Side-chain replacements in a nanobody designed against translation initiation factor IF-1

The site on translation initiation factor IF-1, from endosymbiont GvMRE of Glomus versiforme, posed a mixed chemical problem. Its strands and loops placed leucine, isoleucine and valine beside charged groups and exposed backbone, so a binder had to cover nonpolar surface without stranding polar atoms. All structures and changes in binding described here were computed, and none was measured.

Target sequence: MMSKKTIFLEEEGKIVKKYNVNSFQVQLTKNNLLVTADIANRLKSKDKRWKKIMEGDKVLVEIPLGDLKGRIIGLLS

Starting nanobody (VHH) sequence: EVQLVESGGGLVQAGESLRLSCAASGSIAGIIVSGWYRQPPGKQREGVAAISSGDRTGYAESVKGRFAISKANAKNTVYLQMNSLRPEDTAVYYCKVIKGNSAYWGQGTQVTVSS

Structure prediction before any mutation:
């Protein structure tokens, strides 16, 4: 089991730029701040729509205190 | 560049409370998450609590119900209220923020809880 010694927070956001099939710029809904996020492996396993994520899609982003990148963990639209 | 200054640590007895402060200065716009780590003696640094720019909060299981993270945006300060302290909470507590693609750390403040 991989041990993670950090705290994770979830925020809603909207895809505003696609860097590649796995990596995106997400604008957080509440404050319009921009984060870079990769698609979480657990989302890839449970929702095959992850390959079709594009600008405008609403997503749930996991933002760690211990890492510089977020993770897209859900599709909200 | 973000500078973080922690304060509020000290020596207390079990069951007492402390409030840690982390004042941020410099280029502080765009902080996406702020939080606290601690490093107990002889152990790895571990996450304690975090607050997002959207005011979501999260806690390590060992501190839930006893610790509360908050912020005062007008003062650019993040607080950790630590209640019902236990000897196992003894550690150096570090403030950390994430801005853009960079992490910034304070220098740490010692909290010692005696039985």
């Amino acid at each position: 089991m991989m041990s993670k010694k950090t705290i994770f927070l979830e925020e809603e956001g909207k895809i505003v730029k696609k860097y590649n099939v796995n990596s995106f710029q997400v604008q957080l809904t509440k404050n319009n701040l921009l984060v870079t996020a990769d698609i979480a492996n657990r989302l890839k396993s449970k929702d095959k729509r992850w390959k079709k994520i594009m600008e405008g899609d609403k997503v749930l982003v996991e933002i760690p205190l211990g890492d510089l990148k977020g993770r897209i963990i859900g599709l909200l639209s | 560049e973000v500078q973080l200054v922690e304060s509020g640590g000290g020596l207390v007895q079990a069951g007492e409370s402390l409030r840690l402060s982390c004042a941020a200065s410099g280029s502080i716009a765009g902080i996406i998450v702020s939080g606290w780590y601690r490093q107990p003696p002889g152990k790895q640094r571990e996450g304690v609590a975090a607050i997002s720019s959207g005011d979501r909060t999260g806690y390590a299981e060992s501190v839930k119900g006893r610790f509360a993270i908050s912020k005062a945006n007008a003062k650019n300060t993040v607080y950790l209220q630590m209640n019902s302290l236990r000897p196992e909470d003894t550690a150096v507590y570090y403030c950390k923020v994430i801005k853009g693609n960079s992490a910034y750390w304070g220098q740490g403040t010692q909290v010692t809880v005696s039985s």

Residues were numbered sequentially along each chain, without an antibody numbering scheme. In the starting complex, the binder's I32, V33, A50 and I98 lay against a nonpolar patch formed by the target's I7, L9, L33, V35, I63, L65 and L68. Hydrogen bonds came from the binder's CDR2 loop, framework Y37 and G47, and CDR3 K96. Each variant was made from, and compared with, the working design, meaning the best one up to that point.

Introduced into CDR2, S52R was a large predicted setback for binding. The serine had rested against the target's L9 and E11 and hydrogen-bonded to E11, whereas the variant could not be placed reliably on the target. Arginine might have paired with the glutamate, but probably lacked the room.

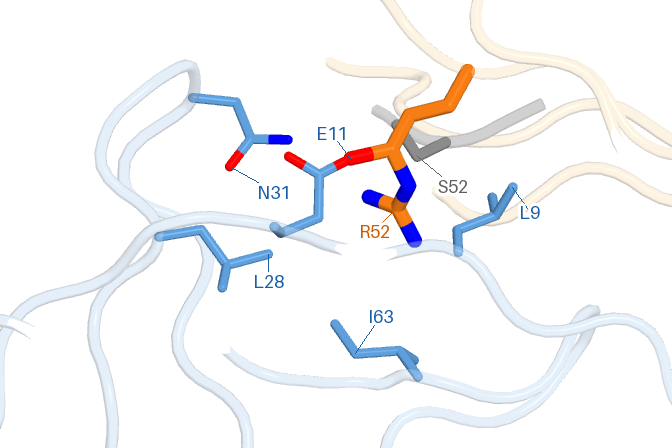
S52R near target L9, E11 and N31, with the old side chain gray, the new one orange and target residues blue. Dashes in these pictures mark polar contacts in a single prediction; some don't hold up in repeat predictions, and the text doesn't count them.

The S102M variant was expected to bind about as well as the working design and was not adopted. Serine and methionine at this CDR3 position both merely grazed the target's L68, so the added nonpolar length apparently found little to cover.

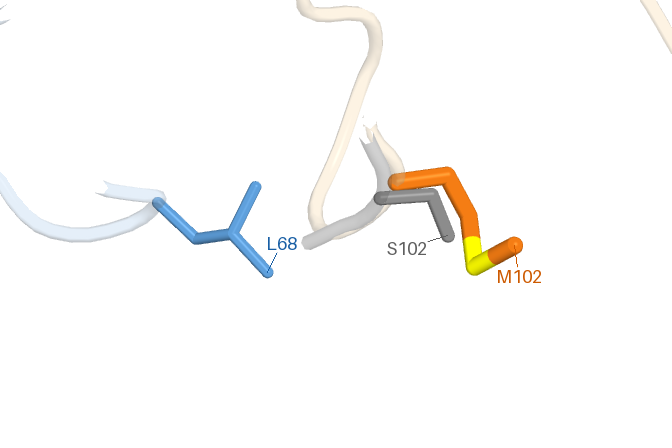
S102M beside target L68.

According to the prediction, R56S in CDR2 made the binder better at holding the target. Serine preserved the arginine's hydrogen bond to the backbone of target E10 and added one to E11. A compact hydroxyl seemed to suit this acidic stretch better than a long, positively charged chain. The replacement entered the working design.

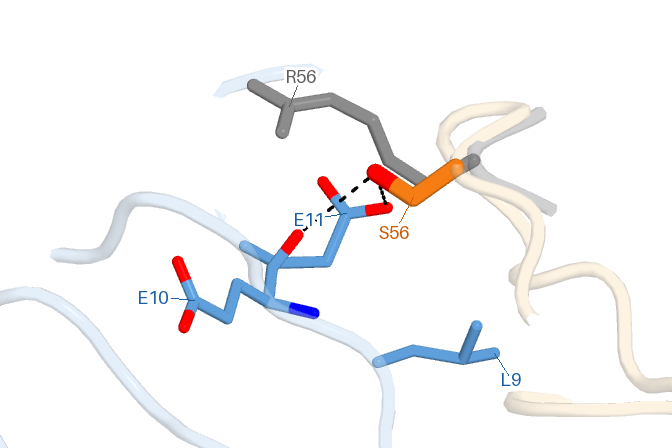
R56S with target L9, E10 and E11.

V33R, in CDR1, was a severe setback for modelled binding. Valine had nestled against the target's I63 and L65, and with arginine no dependable binding arrangement emerged. Burying a long, charged side chain among these hydrocarbon groups was probably too costly.

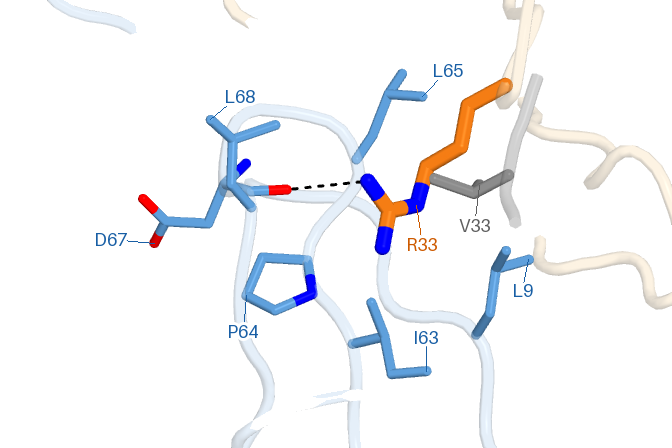
V33R with target L9, I63, L65 and neighboring residues.

The S56H variant was predicted to bind far less tightly than the working design. The serine's hydrogen bonds to target E10 and E11 gave way to an uncertain complex. Since the longer arginine had been accommodated here, the ring's rigid shape was a likelier obstacle than size alone.

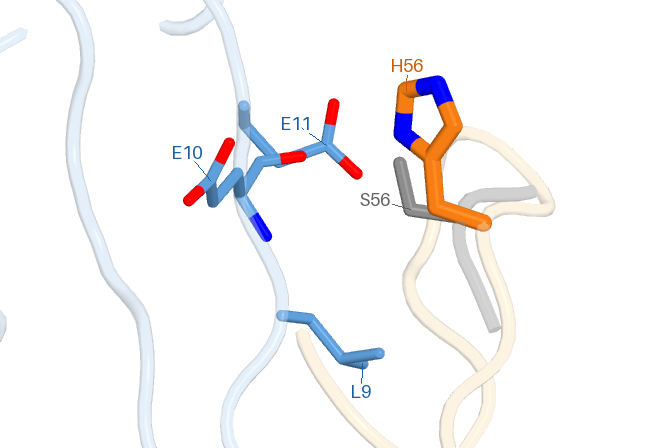
S56H with target L9, E10 and E11.

By the same calculation, V33L+G35Q+I98F made the binder much worse at holding the target. Binder V33 had contacted target I63 and L65, G35 had skirted L65, and CDR3 I98 had leaned on L68. All the replacements added bulk, and the variant had no well-defined position on the target. Crowding was plausible, but no single replacement could be blamed.

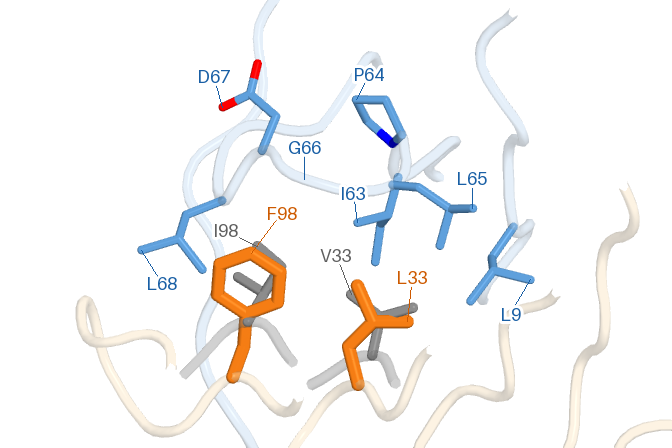
V33L and I98F with target residues including I63, L65 and L68.

Introduced into CDR2, G58A was a setback for predicted binding. Glycine had been only marginally in contact with the target's I7 and L9. Alanine settled against L9, but the binder's Y37 lost its hydrogen bond to target T6. The methyl group may have shifted the interface without offering a polar interaction in return.

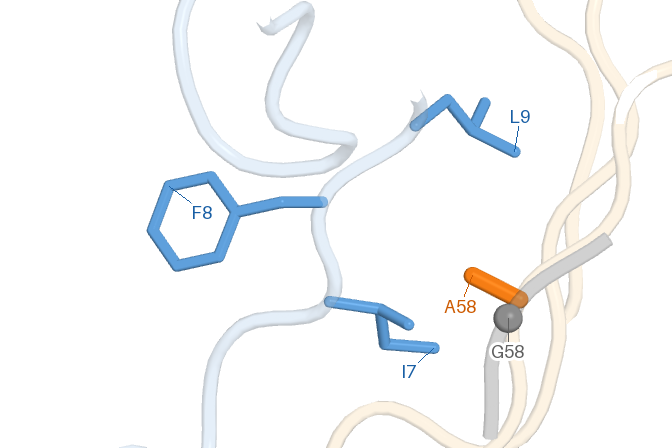
G58A with target I7, F8 and L9.

The A50W+S102V variant was expected to bind far more weakly than the working design, and its placement was unresolved. Binder A50, in CDR2, had fitted among the target's I7, L9 and L65, while S102 had hardly reached L68. An indole in the space of a methyl group was the likelier cause, although the replacements were not separated.

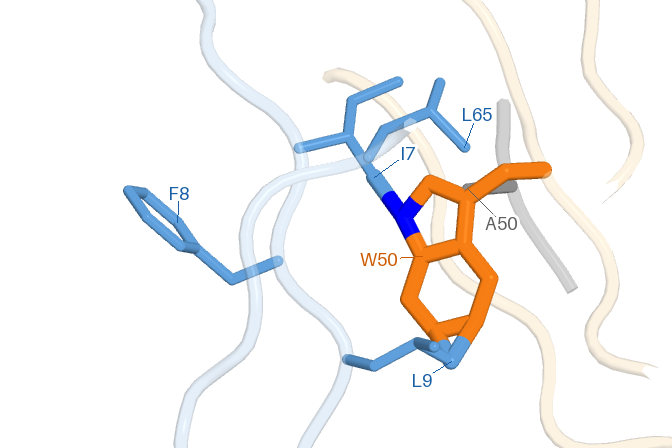
A50W with target I7, F8, L9 and L65.

According to the prediction, S56W left the binder much worse at holding the target. No credible complex remained to show the serine's hydrogen bonds to target E10 and E11. As with histidine, the result suggested that a rigid ring fitted poorly where a small or flexible side chain could reach the backbone.

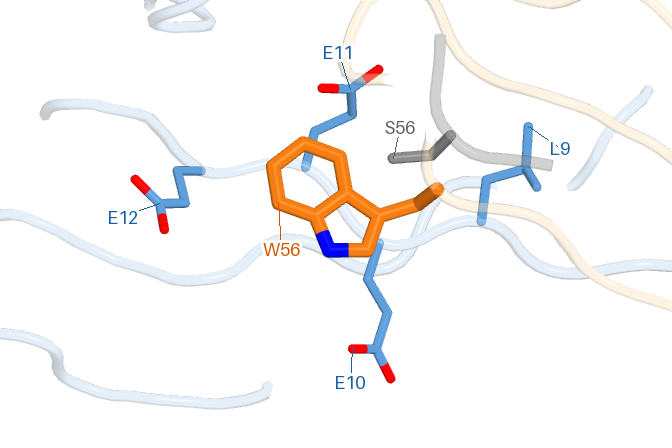
S56W beside target residues L9 to E12.

V33L on its own was a setback for modelled binding. Leucine kept the valine's contact with target L65 and reached L9, as did the binder's S56, but it lost I63. Nonpolar character was apparently not enough, and branching farther from the backbone may have left I63 poorly covered. The decline was smaller than with V33L+G35Q+I98F, implicating the other replacements in that earlier result.

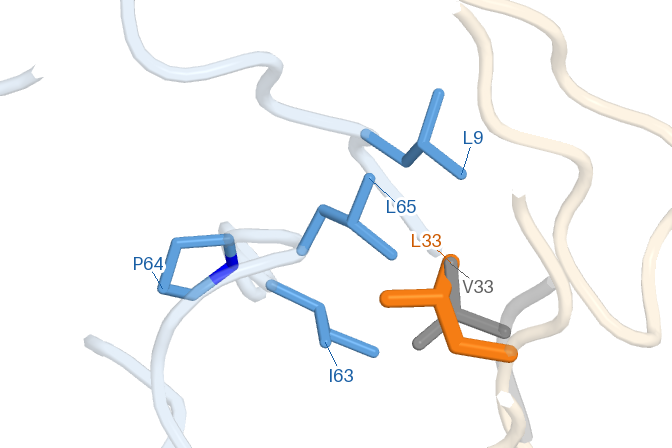
V33L with target L9, I63, P64 and L65.

The G35Y+S52G+G54Y variant was predicted to bind much less tightly than the working design and could not be positioned with certainty. Binder G35 had lain just within reach of target L65, S52 had hydrogen-bonded to E11, and the G54 backbone had bonded to K30. Losing the hydroxyl or replacing either glycine with a bulky ring could have been responsible.

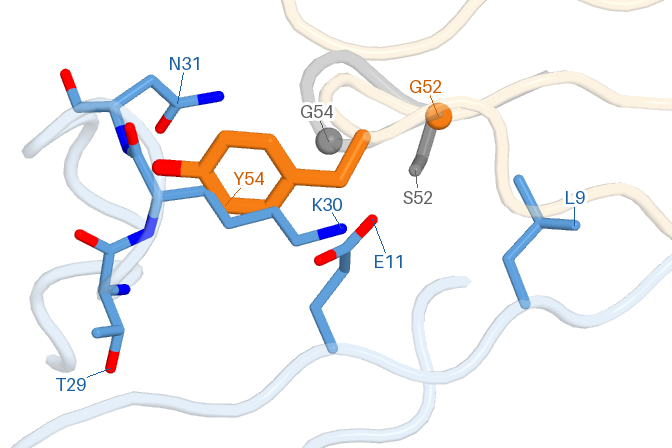
S52G and G54Y, with the variant laid onto the earlier design's pose, near target L9, E11, K30 and N31.

In the calculation, S52F made the binder far worse at holding the target, leaving no trustworthy complex. Phenylalanine could in principle have covered target L9, but it could not reproduce the serine's hydrogen bond to E11. Together with the arginine result, this suggested little tolerance for large side chains here.

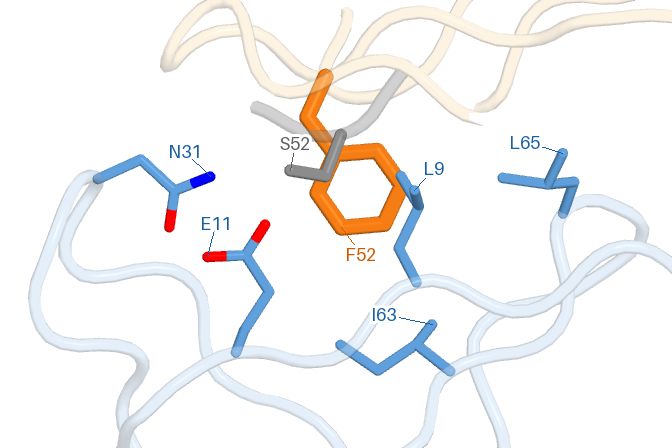
S52F with target L9, E11, N31, I63 and L65.

Introduced into this binder, S102Y was a roughly neutral change for predicted binding and was not kept. Like serine and methionine, tyrosine only brushed the target's L68, consistent with a position at the rim of the interface.

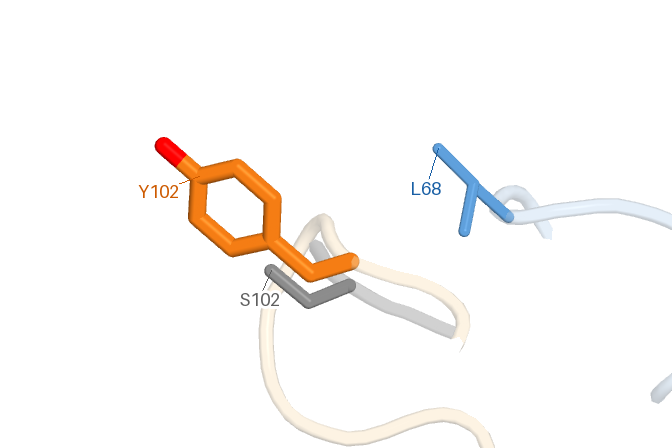
S102Y beside target L68.

The V33I variant was expected to bind more tightly than the working design and took its place. Isoleucine retained the valine's contacts with target I63 and L65 and added L9, while the binder's I98 also gained contact with L65. Unlike leucine, isoleucine shares valine's branch at the beta carbon, which probably let it extend the fit without giving up I63.

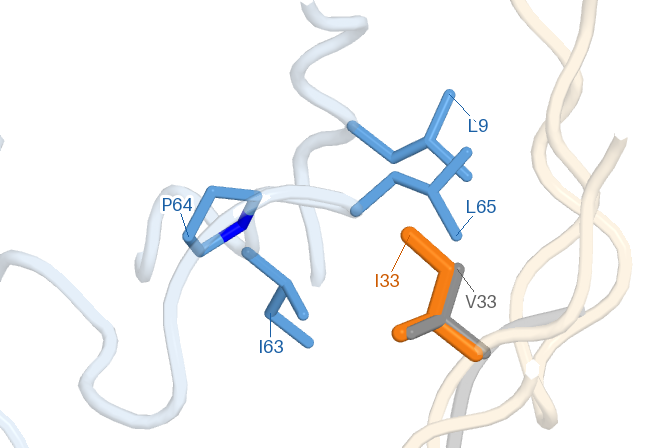
V33I with target L9, I63, P64 and L65.

According to the prediction, S34N+S52A+I98R made the binder much worse at holding the target, and the binding geometry became indeterminate. Binder S34, in CDR1, had only skimmed target L65. S52A removed the hydroxyl that bonded to E11, and I98R put a charge where isoleucine had lain against L65 and L68. Either change could have been damaging, but their effects were not isolated.

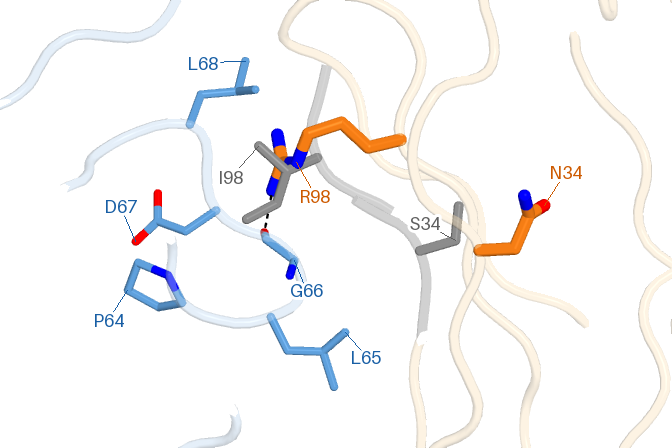
I98R and S34N beside target residues P64 to L68.

I31F+S102N was an improvement for modelled binding, and both replacements were carried forward. Before and after, binder position 31 in CDR1 made only glancing contact with target L33, as did position 102 with L68. The binder's I98 lost its contact with L65. These contacts did not explain the gain, and neither replacement could be credited alone.

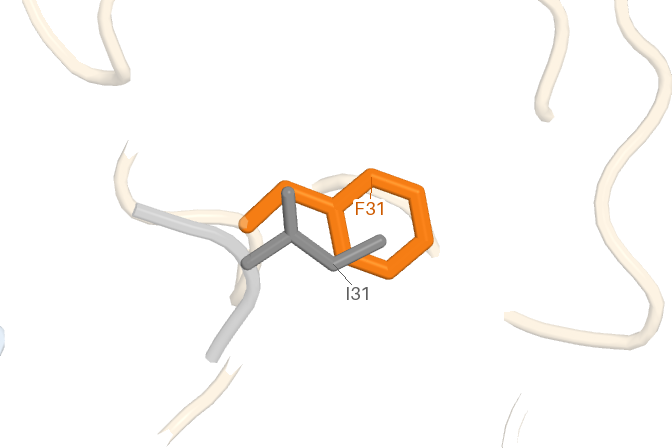
I31F, with no target residue close enough to be drawn.

The A29D+S53T variant was predicted to bind less tightly than the working design. Binder position 29 in CDR1 stayed at the fringe of target L33. In CDR2, threonine kept a hydrogen bond to target N31 and pressed against N31 and L33, but the serine's additional bond through its backbone disappeared. That loss, or the new charge near a leucine, may have outweighed the extra contact.

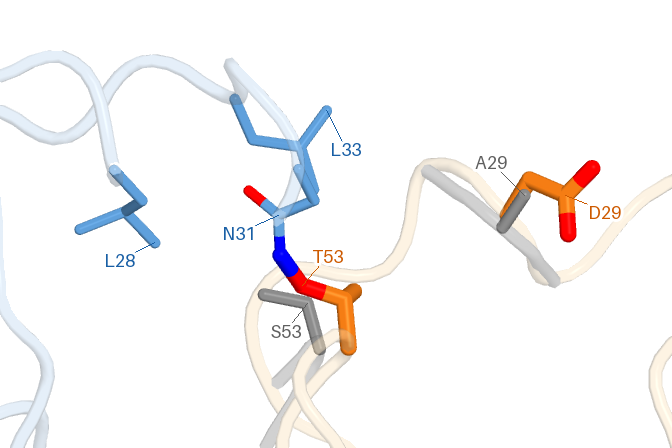
S53T and A29D with target L28, N31 and L33.

By the prediction, G30S+S52N+G58D made the binder better at holding the target, and it became the working design. Binder position 30 in CDR1 remained peripheral to target L33, and asparagine at 52 preserved the serine's contacts with L9 and E11, including the hydrogen bond. Where G58 had scarcely met the target, aspartate formed a salt bridge with K4, lay against I7 and hydrogen-bonded to the F8 backbone. Meanwhile, binder I33 lost contact with target P64, and A50 with I7 and L9. The aspartate's polar interactions, unavailable to alanine, offered the most plausible explanation, although G58D was not tested alone.

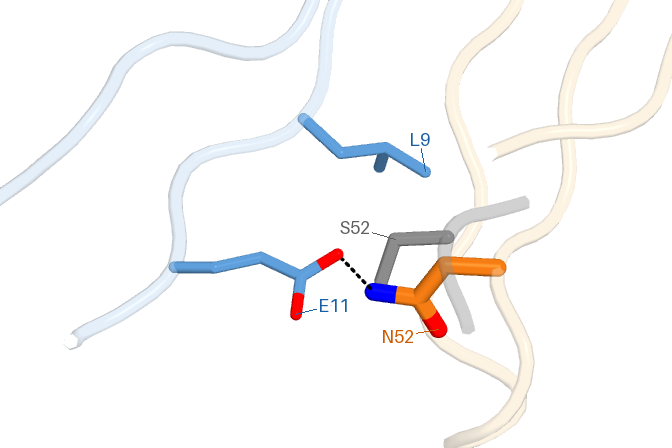
S52N with target L9 and E11.

This design was the best overall, carrying G30S+I31F+V33I+S52N+R56S+G58D+S102N. Its predicted binding was far better than that of the starting nanobody, and its interface was modelled with confidence.

Final sequence: EVQLVESGGGLVQAGESLRLSCAASGSIASFIISGWYRQPPGKQREGVAAINSGDSTDYAESVKGRFAISKANAKNTVYLQMNSLRPEDTAVYYCKVIKGNNAYWGQGTQVTVSS

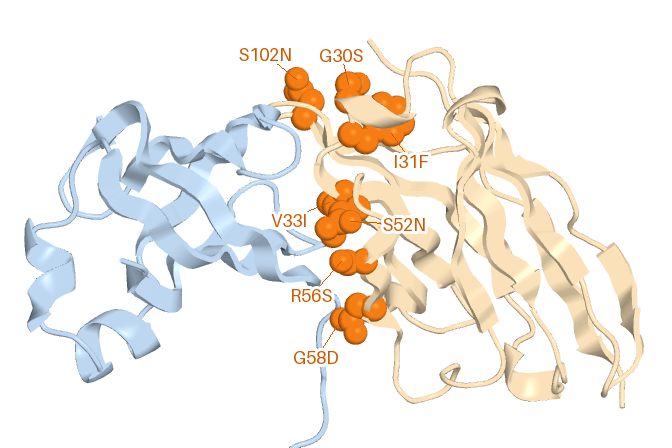
The final complex, with the target pale blue, the binder pale orange and side chains that differ from the start shown as orange spheres.

Taken together, the predictions favored closely fitted aliphatic side chains over the target's nonpolar patch. Binder I33 spanned target L9, I63 and L65, flanked by I32 against L33, V35 and I63, a small A50 against L65, and I98 against L68. Around them, binder Y37 and K96 bonded to the target backbone at G66 and L65, and N101 bonded to T36. In CDR2, the predictions favored compact polar residues: serine or asparagine at 52 for target E11, serine at 53 for N31, serine at 56 beside the acidic stretch and, on less direct evidence, aspartate at 58 for K4 and the F8 backbone.

The replacements to avoid, by these predictions, were arginine or leucine at binder position 33, large side chains at 52, rings at 56 and alanine at 58. Added bulk at 35, 50, 54 or 98 was suspect, but was seen only in combinations. Position 102 accepted varied side chains and offered little direct contact with the target.